Mutating a minibinder against an SMI1/KNR4 family protein

The site on this SMI1/KNR4 family protein from Pseudomonadota posed a problem of mixed chemistry. Leucines, an isoleucine and aromatic rings lay among acidic side chains and exposed loop backbone, so a binder had to cover greasy surface without leaving the neighbouring polar groups short of partners.

Target sequence: MTESADRLGTSHDGWRAAEPASDDQIEKLLRIYPELPADYVSLLRISNGGEGELNLAPQWLQLYDASLVADLASQESAKWHPGFIFFASNGGLETIAFDTRGTKPWPIVMIDPIAGPDSAVVIAPCFASFIDAIGVPYDESTR

Starting minibinder, 77 residues: MESREEEFDEALEEYEEYSYESPKNRASRERYEERISIFKDRVERAPSDSEKFRMYKQILIDDLDEMIYILKRFRRR

Predicted complex (target, then binder):
């Protein structure tokens, strides 16, 4: 567990934490996606979703809870985005996903589901890098 | 007057305009959800004569349904 995950278990400036996921919610999610990154699963056990600043494009994060990620796998839309696991958004139409089309570790991409896979843009090389940006205001000066 | 493909393209262009919004508060999210629902209604009503266009329309409807579902989940919070 990284220090970044621990800090996301309580609300503070830049992050609205949610209640921890239950063991049952995690078990159901892992039954669908058994290879999810361990640090992503650990985050859900601390904060099952959440909302706040993101120090990466798209600059705002709505982290989906475990049941929503599981529900999306059974939506009719899922067949149009093979190889992407949608786990967050900017609160609008910019979706944040694991790109599972290549080898691990899976990069984190921003994708417009309507525009499709060609719109995918890598925003972090893995979840371990992505979690460090959660709850941190976007800083253009470091770009 | 209007072609069925033109109505689909118009709906897609309107969707793209809204994809750049940053809905960081409840009022903005509710407005955004309403506009996405309007887009879906327009897409559903657009006529489609070709199988290629009909398939494209179905992809768009499925994705818009997903987005509305997600927006409603976060609105209830």
């Amino acid at each position: 567990m990284t220090e970044s995950a621990d800090r996301l278990g309580t609300s503070h400036d830049g992050w609205r934490a949610a209640e921890p996921a239950s063991d049952d919610q995690i078990e159901k999610l892992l039954r669908i996606y058994p290879e999810l990154p361990a640090d992503y699963v650990s985050l859900l056990r601390i904060s099952n979703g959440g909302e706040g600043e993101l120090n990466l494009a798209p600059q705002w994060l709505q982290l989906y809870d475990a049941s929503l990620v599981a529900d999306l796998a059974s939506q009719e839309s899922a067949k149009w985005h093979p190889g992407f696991i949608f786990f967050a958004s900017n609160g609008g139409l910019e979706t944040i996903a694991f790109d599972t089309r290549g080898t691990k570790p899976w990069p984190i991409v921003m994708i417009d589901p309507i525009a499709g896979p060609d719109s995918a843009v890598v925003i972090a090389p893995c979840f371990a890098s992505f979690i460090d940006a959660i709850g941190v205001p976007y800083d253009e000066s470091t770009r | 007057m209007e072609s069925r493909e033109e109505e689909f393209d118009e709906a897609l262009e309107e969707y793209e305009e809204y994809s750049y919004e940053s809905p960081k508060n409840r009022a903005s999210r509710e407005r955004y959800e309403e506009r996405i629902s309007i887009f879906k209604d327009r897409v559903e009503r657009a006529p489609s004569d070709s199988e290629k266009f009909r398939m494209y329309k179905q992809i768009l409807i499925d994705d818009l349904d997903e987005m509305i579902y997600i927006l409603k989940r976060f609105r209830r919070r």

Every structure and outcome here came from a model's prediction, not from an experiment. Target residues are always identified as such, and all others belong to the binder.

At the start, the binder's third helix ran from target W80 and I114, past target L72 and L68, to target D65. Its first two helices and the loop between them gathered around target G91, G92 and L93. Each candidate was made from the best design so far.

1. Following R29->Y, in helix 2, the binder was predicted to bind about as tightly as the starting design. The arginine had formed a salt bridge with target E51, whereas the tyrosine hydrogen-bonded to target E51 and Q62 and lay against the latter. Elsewhere, Y15 stopped packing against target D112, and Y32 lost its hydrogen bond to the backbone of target L93. Gains and losses may have cancelled, and the mutation was not kept.

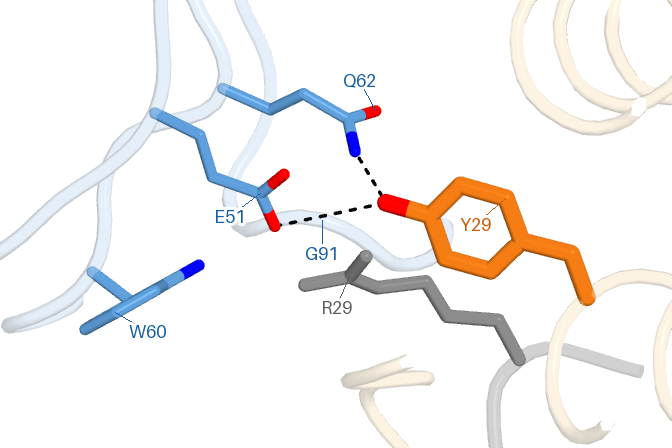
R29->Y beside target E51, W60, Q62 and G91, with the old side chain in gray, the new one in orange and target residues in blue. Only one of the repeated predictions is pictured each time, with dashes for its possible hydrogen bonds; the text goes by what most predictions agree on, which may be fewer bonds.

2. With M55->H and D62->R in helix 3, the binder was expected to bind less strongly. M55 had only grazed target W80, but D62 had hydrogen-bonded to that tryptophan and rested against target E76 and S77. Arginine might have seemed a natural partner for the glutamate, yet the candidate could not be placed reliably on the target, so no new contacts could explain the result. Both mutations were dropped.

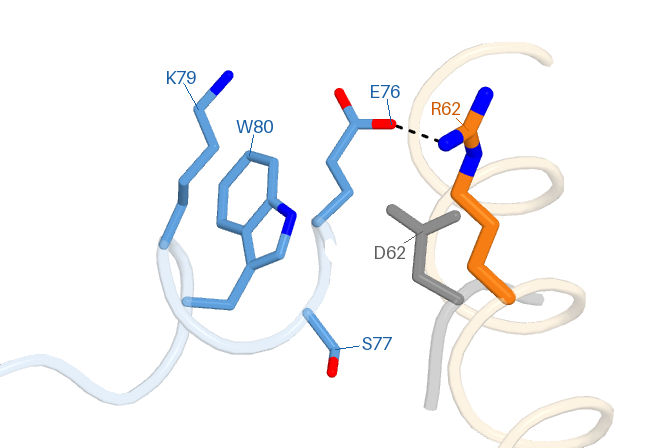
D62->R with target E76, S77, K79 and W80.

3. Taken on its own, R29->A appeared neutral for predicted binding. Alanine gave up the salt bridge to target E51 and found no lasting contact in its place. Together with the tyrosine result, this suggested that the ion pair contributed little, as is common when water competes for the charges. R29 stayed.

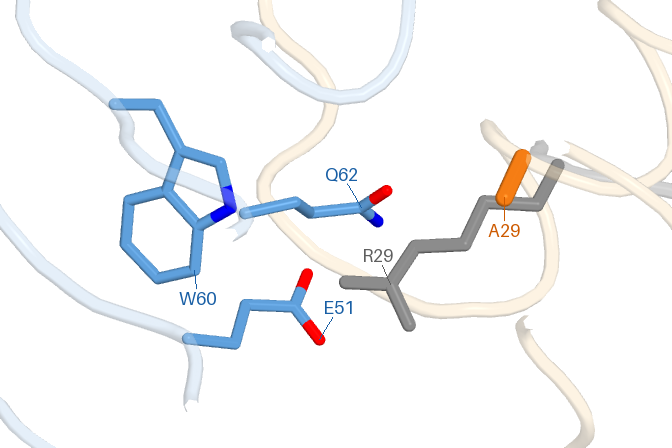
R29->A with target E51, W60 and Q62.

4. Following S19->A, in the loop after helix 1, predicted binding became far tighter. The serine had leaned on target L93, which the alanine only brushed, and Y15 no longer packed against target D112. However, the backbone of E21 gained a hydrogen bond to target N90, and F74 reached target L68. Removing the hydroxyl may have let the loop settle more favorably, since the local contact alone did not explain so large a gain. This became the best design so far.

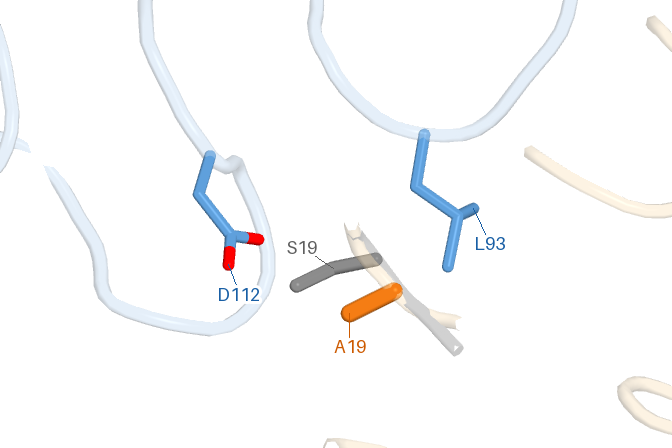
S19->A with target L93 and D112.

5. When S50->D and E66->Q were introduced, the binder was modelled as binding more strongly. Position 50, in the loop before helix 3, made no persistent target contact in either form. Within helix 3, Q66 did what the glutamate had done, fitting against target L72, S77 and F86 and hydrogen-bonding to the serine. A neutral amide may have been cheaper to bury in this partly greasy spot on an acidic surface, but the unchanged contacts could not assign the credit. Both mutations were carried forward.

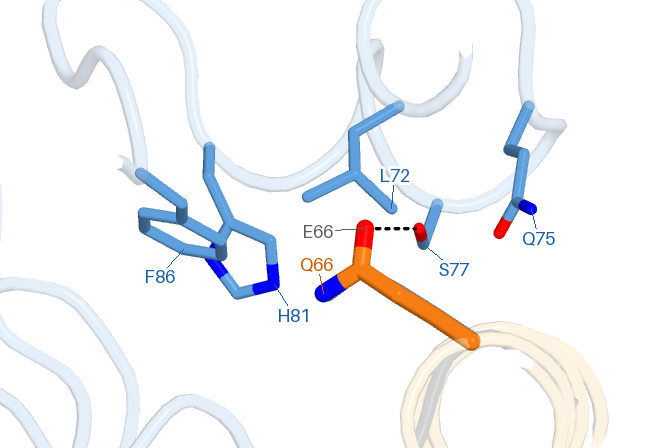
E66->Q with target L72, Q75, S77, H81 and F86.

6. Taken together, Y20->R in the first loop and D63->A in helix 3 appeared to disfavor binding in the prediction. Y20 had rested on target E94, while the arginine found no stable partner. A63 touched target P113 and I114 but could not reproduce the aspartate's hydrogen bond to target H81. L64 also left target I114, although Y15 gained a hydrogen bond to target D112. Either mutation could have been responsible, and neither was kept.

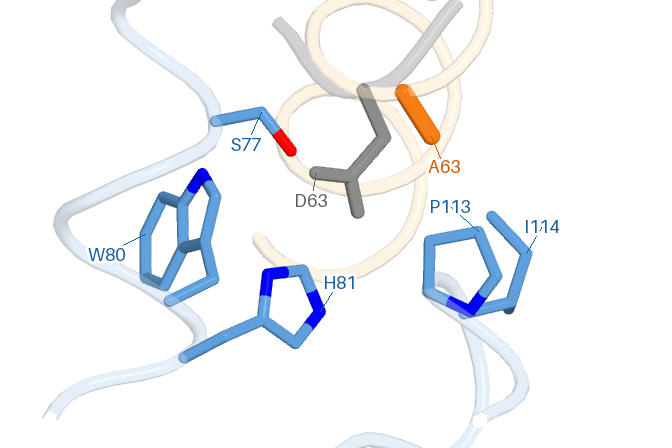
D63->A with target S77, W80, H81, P113 and I114.

7. Following P23->L in the first loop and Y69->F in helix 3, computed binding was far weaker. The proline had sat against target G91 and G92, whereas the leucine met target E94. Around it, Y20 lost target E94, K24 lost target W60, and S22 lost its hydrogen bond to the backbone of target N90. F69 kept the tyrosine's packing and added target L72, but had no hydroxyl to bond with target D71. The disturbed loop and the missing hydroxyl were both plausible costs, and the pair was discarded.

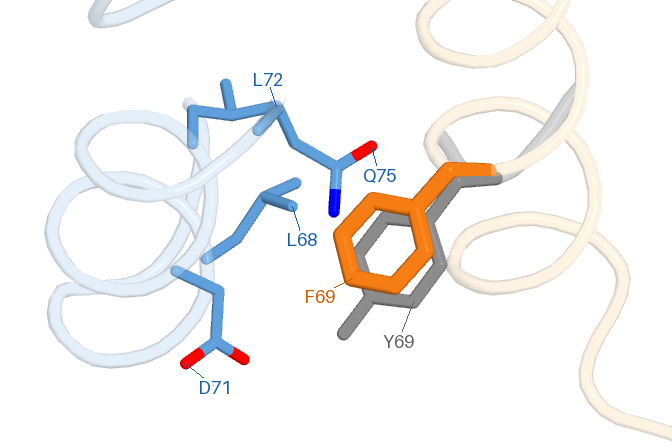
Y69->F with target L68, D71, L72 and Q75.

8. With P23->E alone, the binder was predicted to bind much less strongly. The glutamate left the target's glycines and settled on nothing else. Y20 again lost target E94, and S22 and Y32 lost their hydrogen bonds to the target backbone, while R77 gained a salt bridge to target E51. Since leucine had also been accompanied by lost loop contacts, proline's rigid ring probably held the loop in a shape that fitted. P23 was retained.

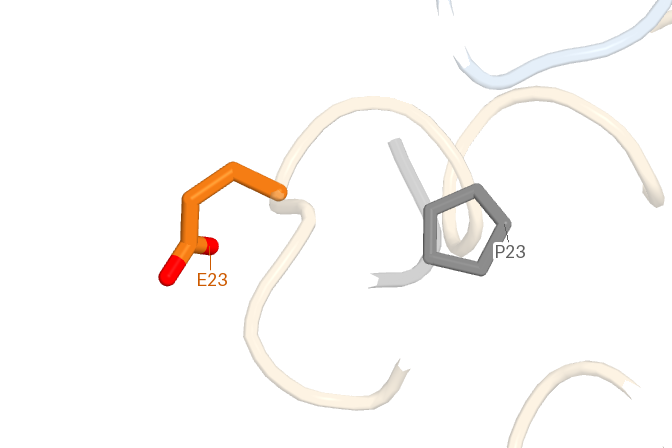
P23->E, with the old binder laid onto the new pose and no target residue near enough to be drawn.

9. As a pair, M67->L and I70->V, both in helix 3, appeared to favor predicted binding. L67 kept the methionine's contact with target L93 and added target G92. V70, though smaller than isoleucine, still met target Y64, L68 and L72. Leucine is less flexible than methionine and valine needs less room than isoleucine, so either could have helped seat the helix. The candidate became the best design so far.

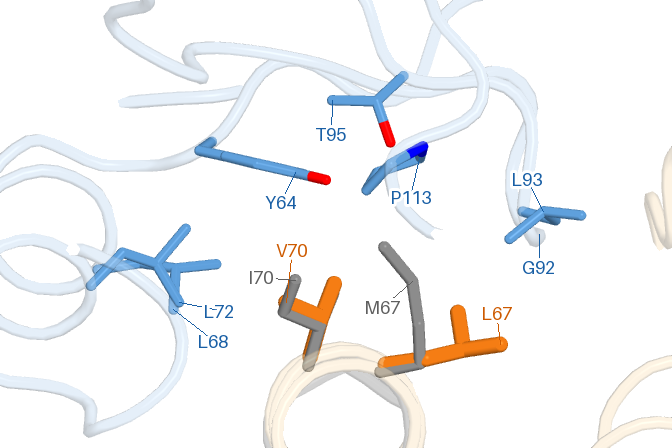
M67->L and I70->V with target Y64, L68, L72, G92 and L93.

10. Following D63->A and F74->W in helix 3, the binder was expected to bind far less tightly. Position 63 lost its hydrogen bond to target H81 and its contact with target I114, and merely skimmed target L93. F74 had lain against target Q62, Y64 and L68. The tryptophan kept only the glutamine, reaching instead to target R16, A18 and G49 through E51. The whole binder shifted, and Y20 and E21 lost contacts with the target loop. The larger ring, the missing hydrogen bond or both may have unseated it, and neither mutation was kept.

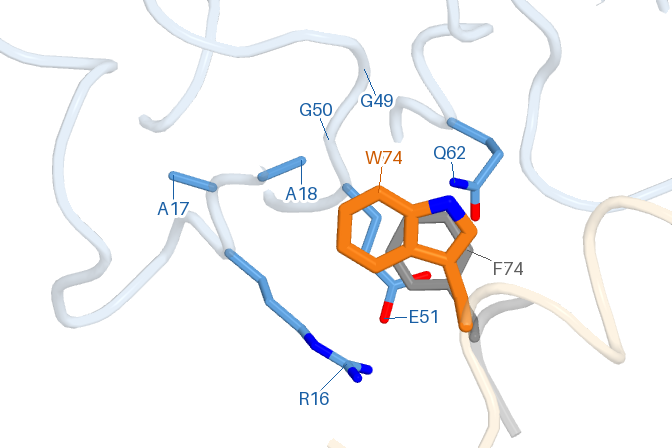
F74->W, with the old binder laid onto the new pose, near target R16, A18, G49, G50, E51 and Q62.

11. When helix 3 carried I59->L and D62->T, modelled binding was much weaker. Both original residues had pressed against target W80, with D62 also supplying a hydrogen bond. No trustworthy arrangement of the complex emerged, so the new contacts were unknown, and a poorer fit around the tryptophan remained only a guess. The pair was set aside.

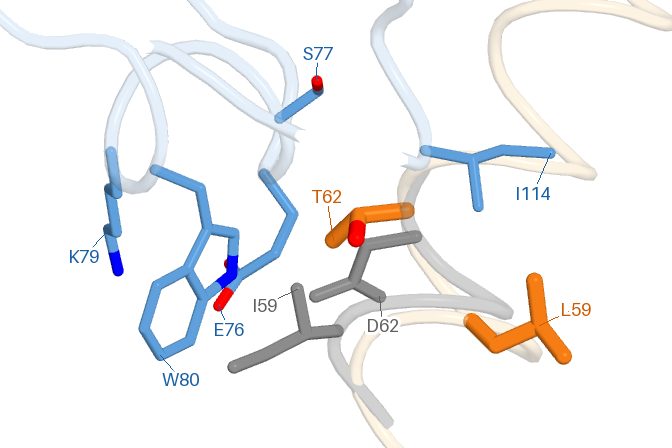
I59->L and D62->T with target E76, S77, K79, W80 and I114.

12. Taken together, E16->R in helix 1 and P23->E in the first loop appeared to disfavor predicted binding strongly. Position 16 had no lasting target contact before or after. E23 exchanged the proline's contact with target G91 for a place near the like charge of target E94, and Y20 came away from target L93 and E94 and lost its hydrogen bond to target D112. Given its earlier effect alone, P23->E was the likelier cause. Neither mutation was adopted.

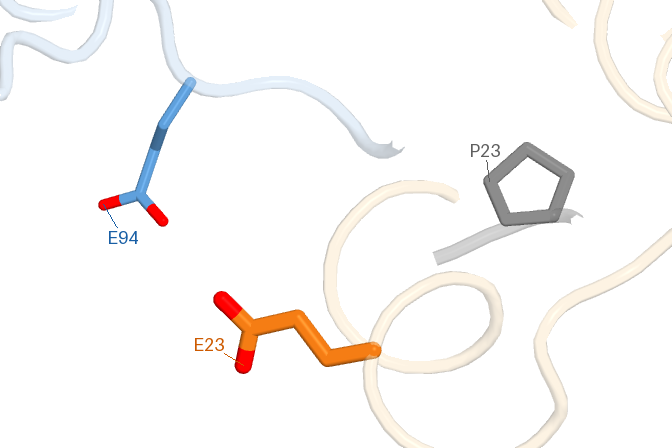
P23->E near target E94, with the old binder laid onto the new pose.

13. Following Y20->R in the first loop and Q58->S in helix 3, the binder was predicted to bind less tightly. Y20 had covered target L93, E94 and D112 and hydrogen-bonded to the aspartate. Arginine formed salt bridges with both acids but left the leucine, and L67 lost target G92. Position 58 held no steady contact either way, which suggested that ion pairs were a poor exchange for the ring's packing. The candidate was dropped.

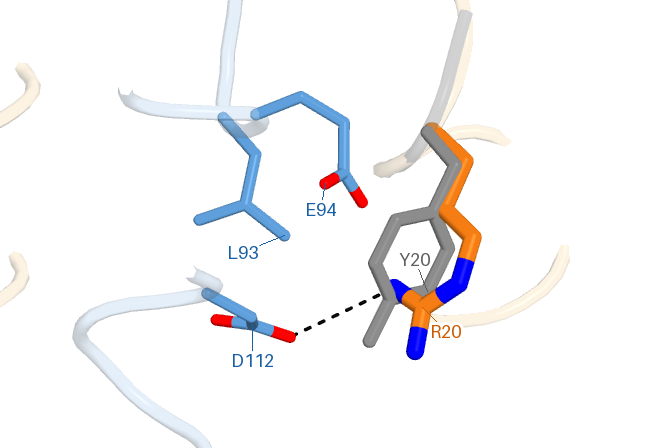
Y20->R with target L93, E94 and D112.

14. With D62->G, the binder was computed to bind less strongly. Glycine removed the like charge beside target E76, but also the hydrogen bond and packing with target W80, leaving only a faint touch on target S77. Further along helix 3, Q66 lost target F86 and Y69 stopped packing against target D71. The aspartate's contacts apparently outweighed any repulsion, in keeping with the arginine and threonine candidates, and glycine may also have loosened the helix. D62 stayed.

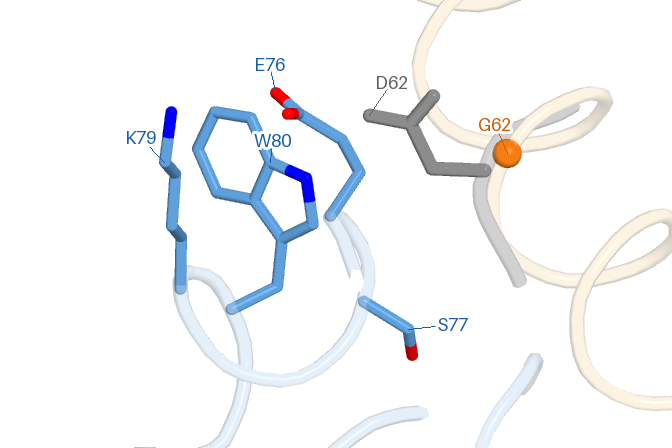
D62->G with target E76, S77, K79 and W80.

15. In combination, Y20->R and the reversion V70->I appeared to disfavor modelled binding greatly. In place of the tyrosine's contacts, arginine made a salt bridge to target E94 alone. I70 met target Y64 and L72 but, unlike valine, missed target L68. L67 lost target G92 and Y69 its packing against target D71, while Y15 gained target I114. The steeper fall than in candidate 13 hinted that valine fitted better, although neither candidate isolated a mutation. Both changes were rejected.

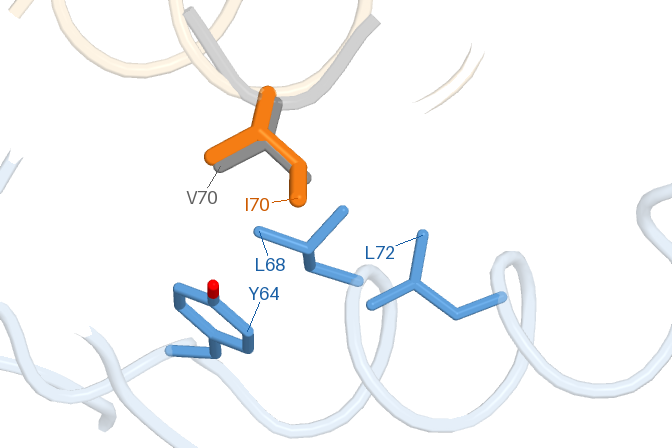
V70->I with target Y64, L68 and L72.

16. Following Y32->T in helix 2 and L67->R in helix 3, predicted binding was far weaker. Threonine lost the tyrosine's contact with target G92 and its hydrogen bond to the backbone of target L93. R67 hydrogen-bonded to the backbone of both, where leucine had simply packed. Y15 and A19 gained contact with target L93, but Y20 lost target E94 and D112. Removing the ring and placing a charge against a leucine may each have been costly, and neither mutation was kept.

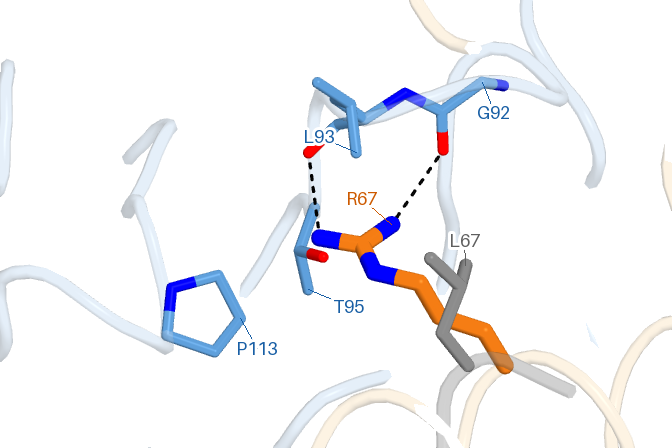
L67->R with target G92, L93, T95 and P113.

The best design overall was candidate 9, carrying S19->A, S50->D, E66->Q, M67->L and I70->V. It was predicted to bind far better than the start, with a confidently modelled interface.

Final sequence: MESREEEFDEALEEYEEYAYESPKNRASRERYEERISIFKDRVERAPSDDEKFRMYKQILIDDLDQLIYVLKRFRRR

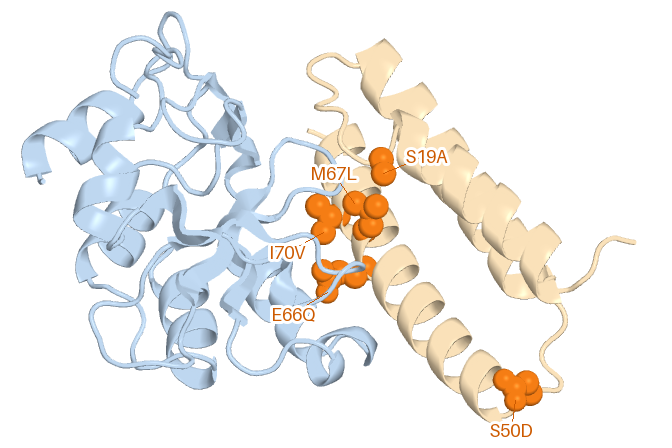
The whole final complex, with the target in pale blue, the binder in pale orange and side chains that differ from the start as orange spheres.

Around the target's N90 to E94 loop, the predictions favored a closely fitting binder loop with alanine at 19 and proline at 23, both supported by single mutations. Paired mutations also pointed to tyrosines at 20 and 32, which combined ring packing with hydrogen bonds to target D112 and the target L93 backbone, respectively. Position 29 was tolerant.

Along helix 3, the favored design set I59 and D62 against target W80, D63 against target H81, and neutral Q66 against target S77. Compact aliphatic residues at 67 and 70, with Y69 and F74, covered the hydrophobic surface, though of these positions only 62 was tested alone. R73 and R77, never mutated, paired with the acidic edge at target D65 and D71. The predictions argued against replacing P23 or D62 and, less directly, against alanine at 63, tryptophan at 74, or arginine at 20 or 67. Despite its many acids, this site appeared to reward close packing and well-placed hydrogen bonds more than added positive charge.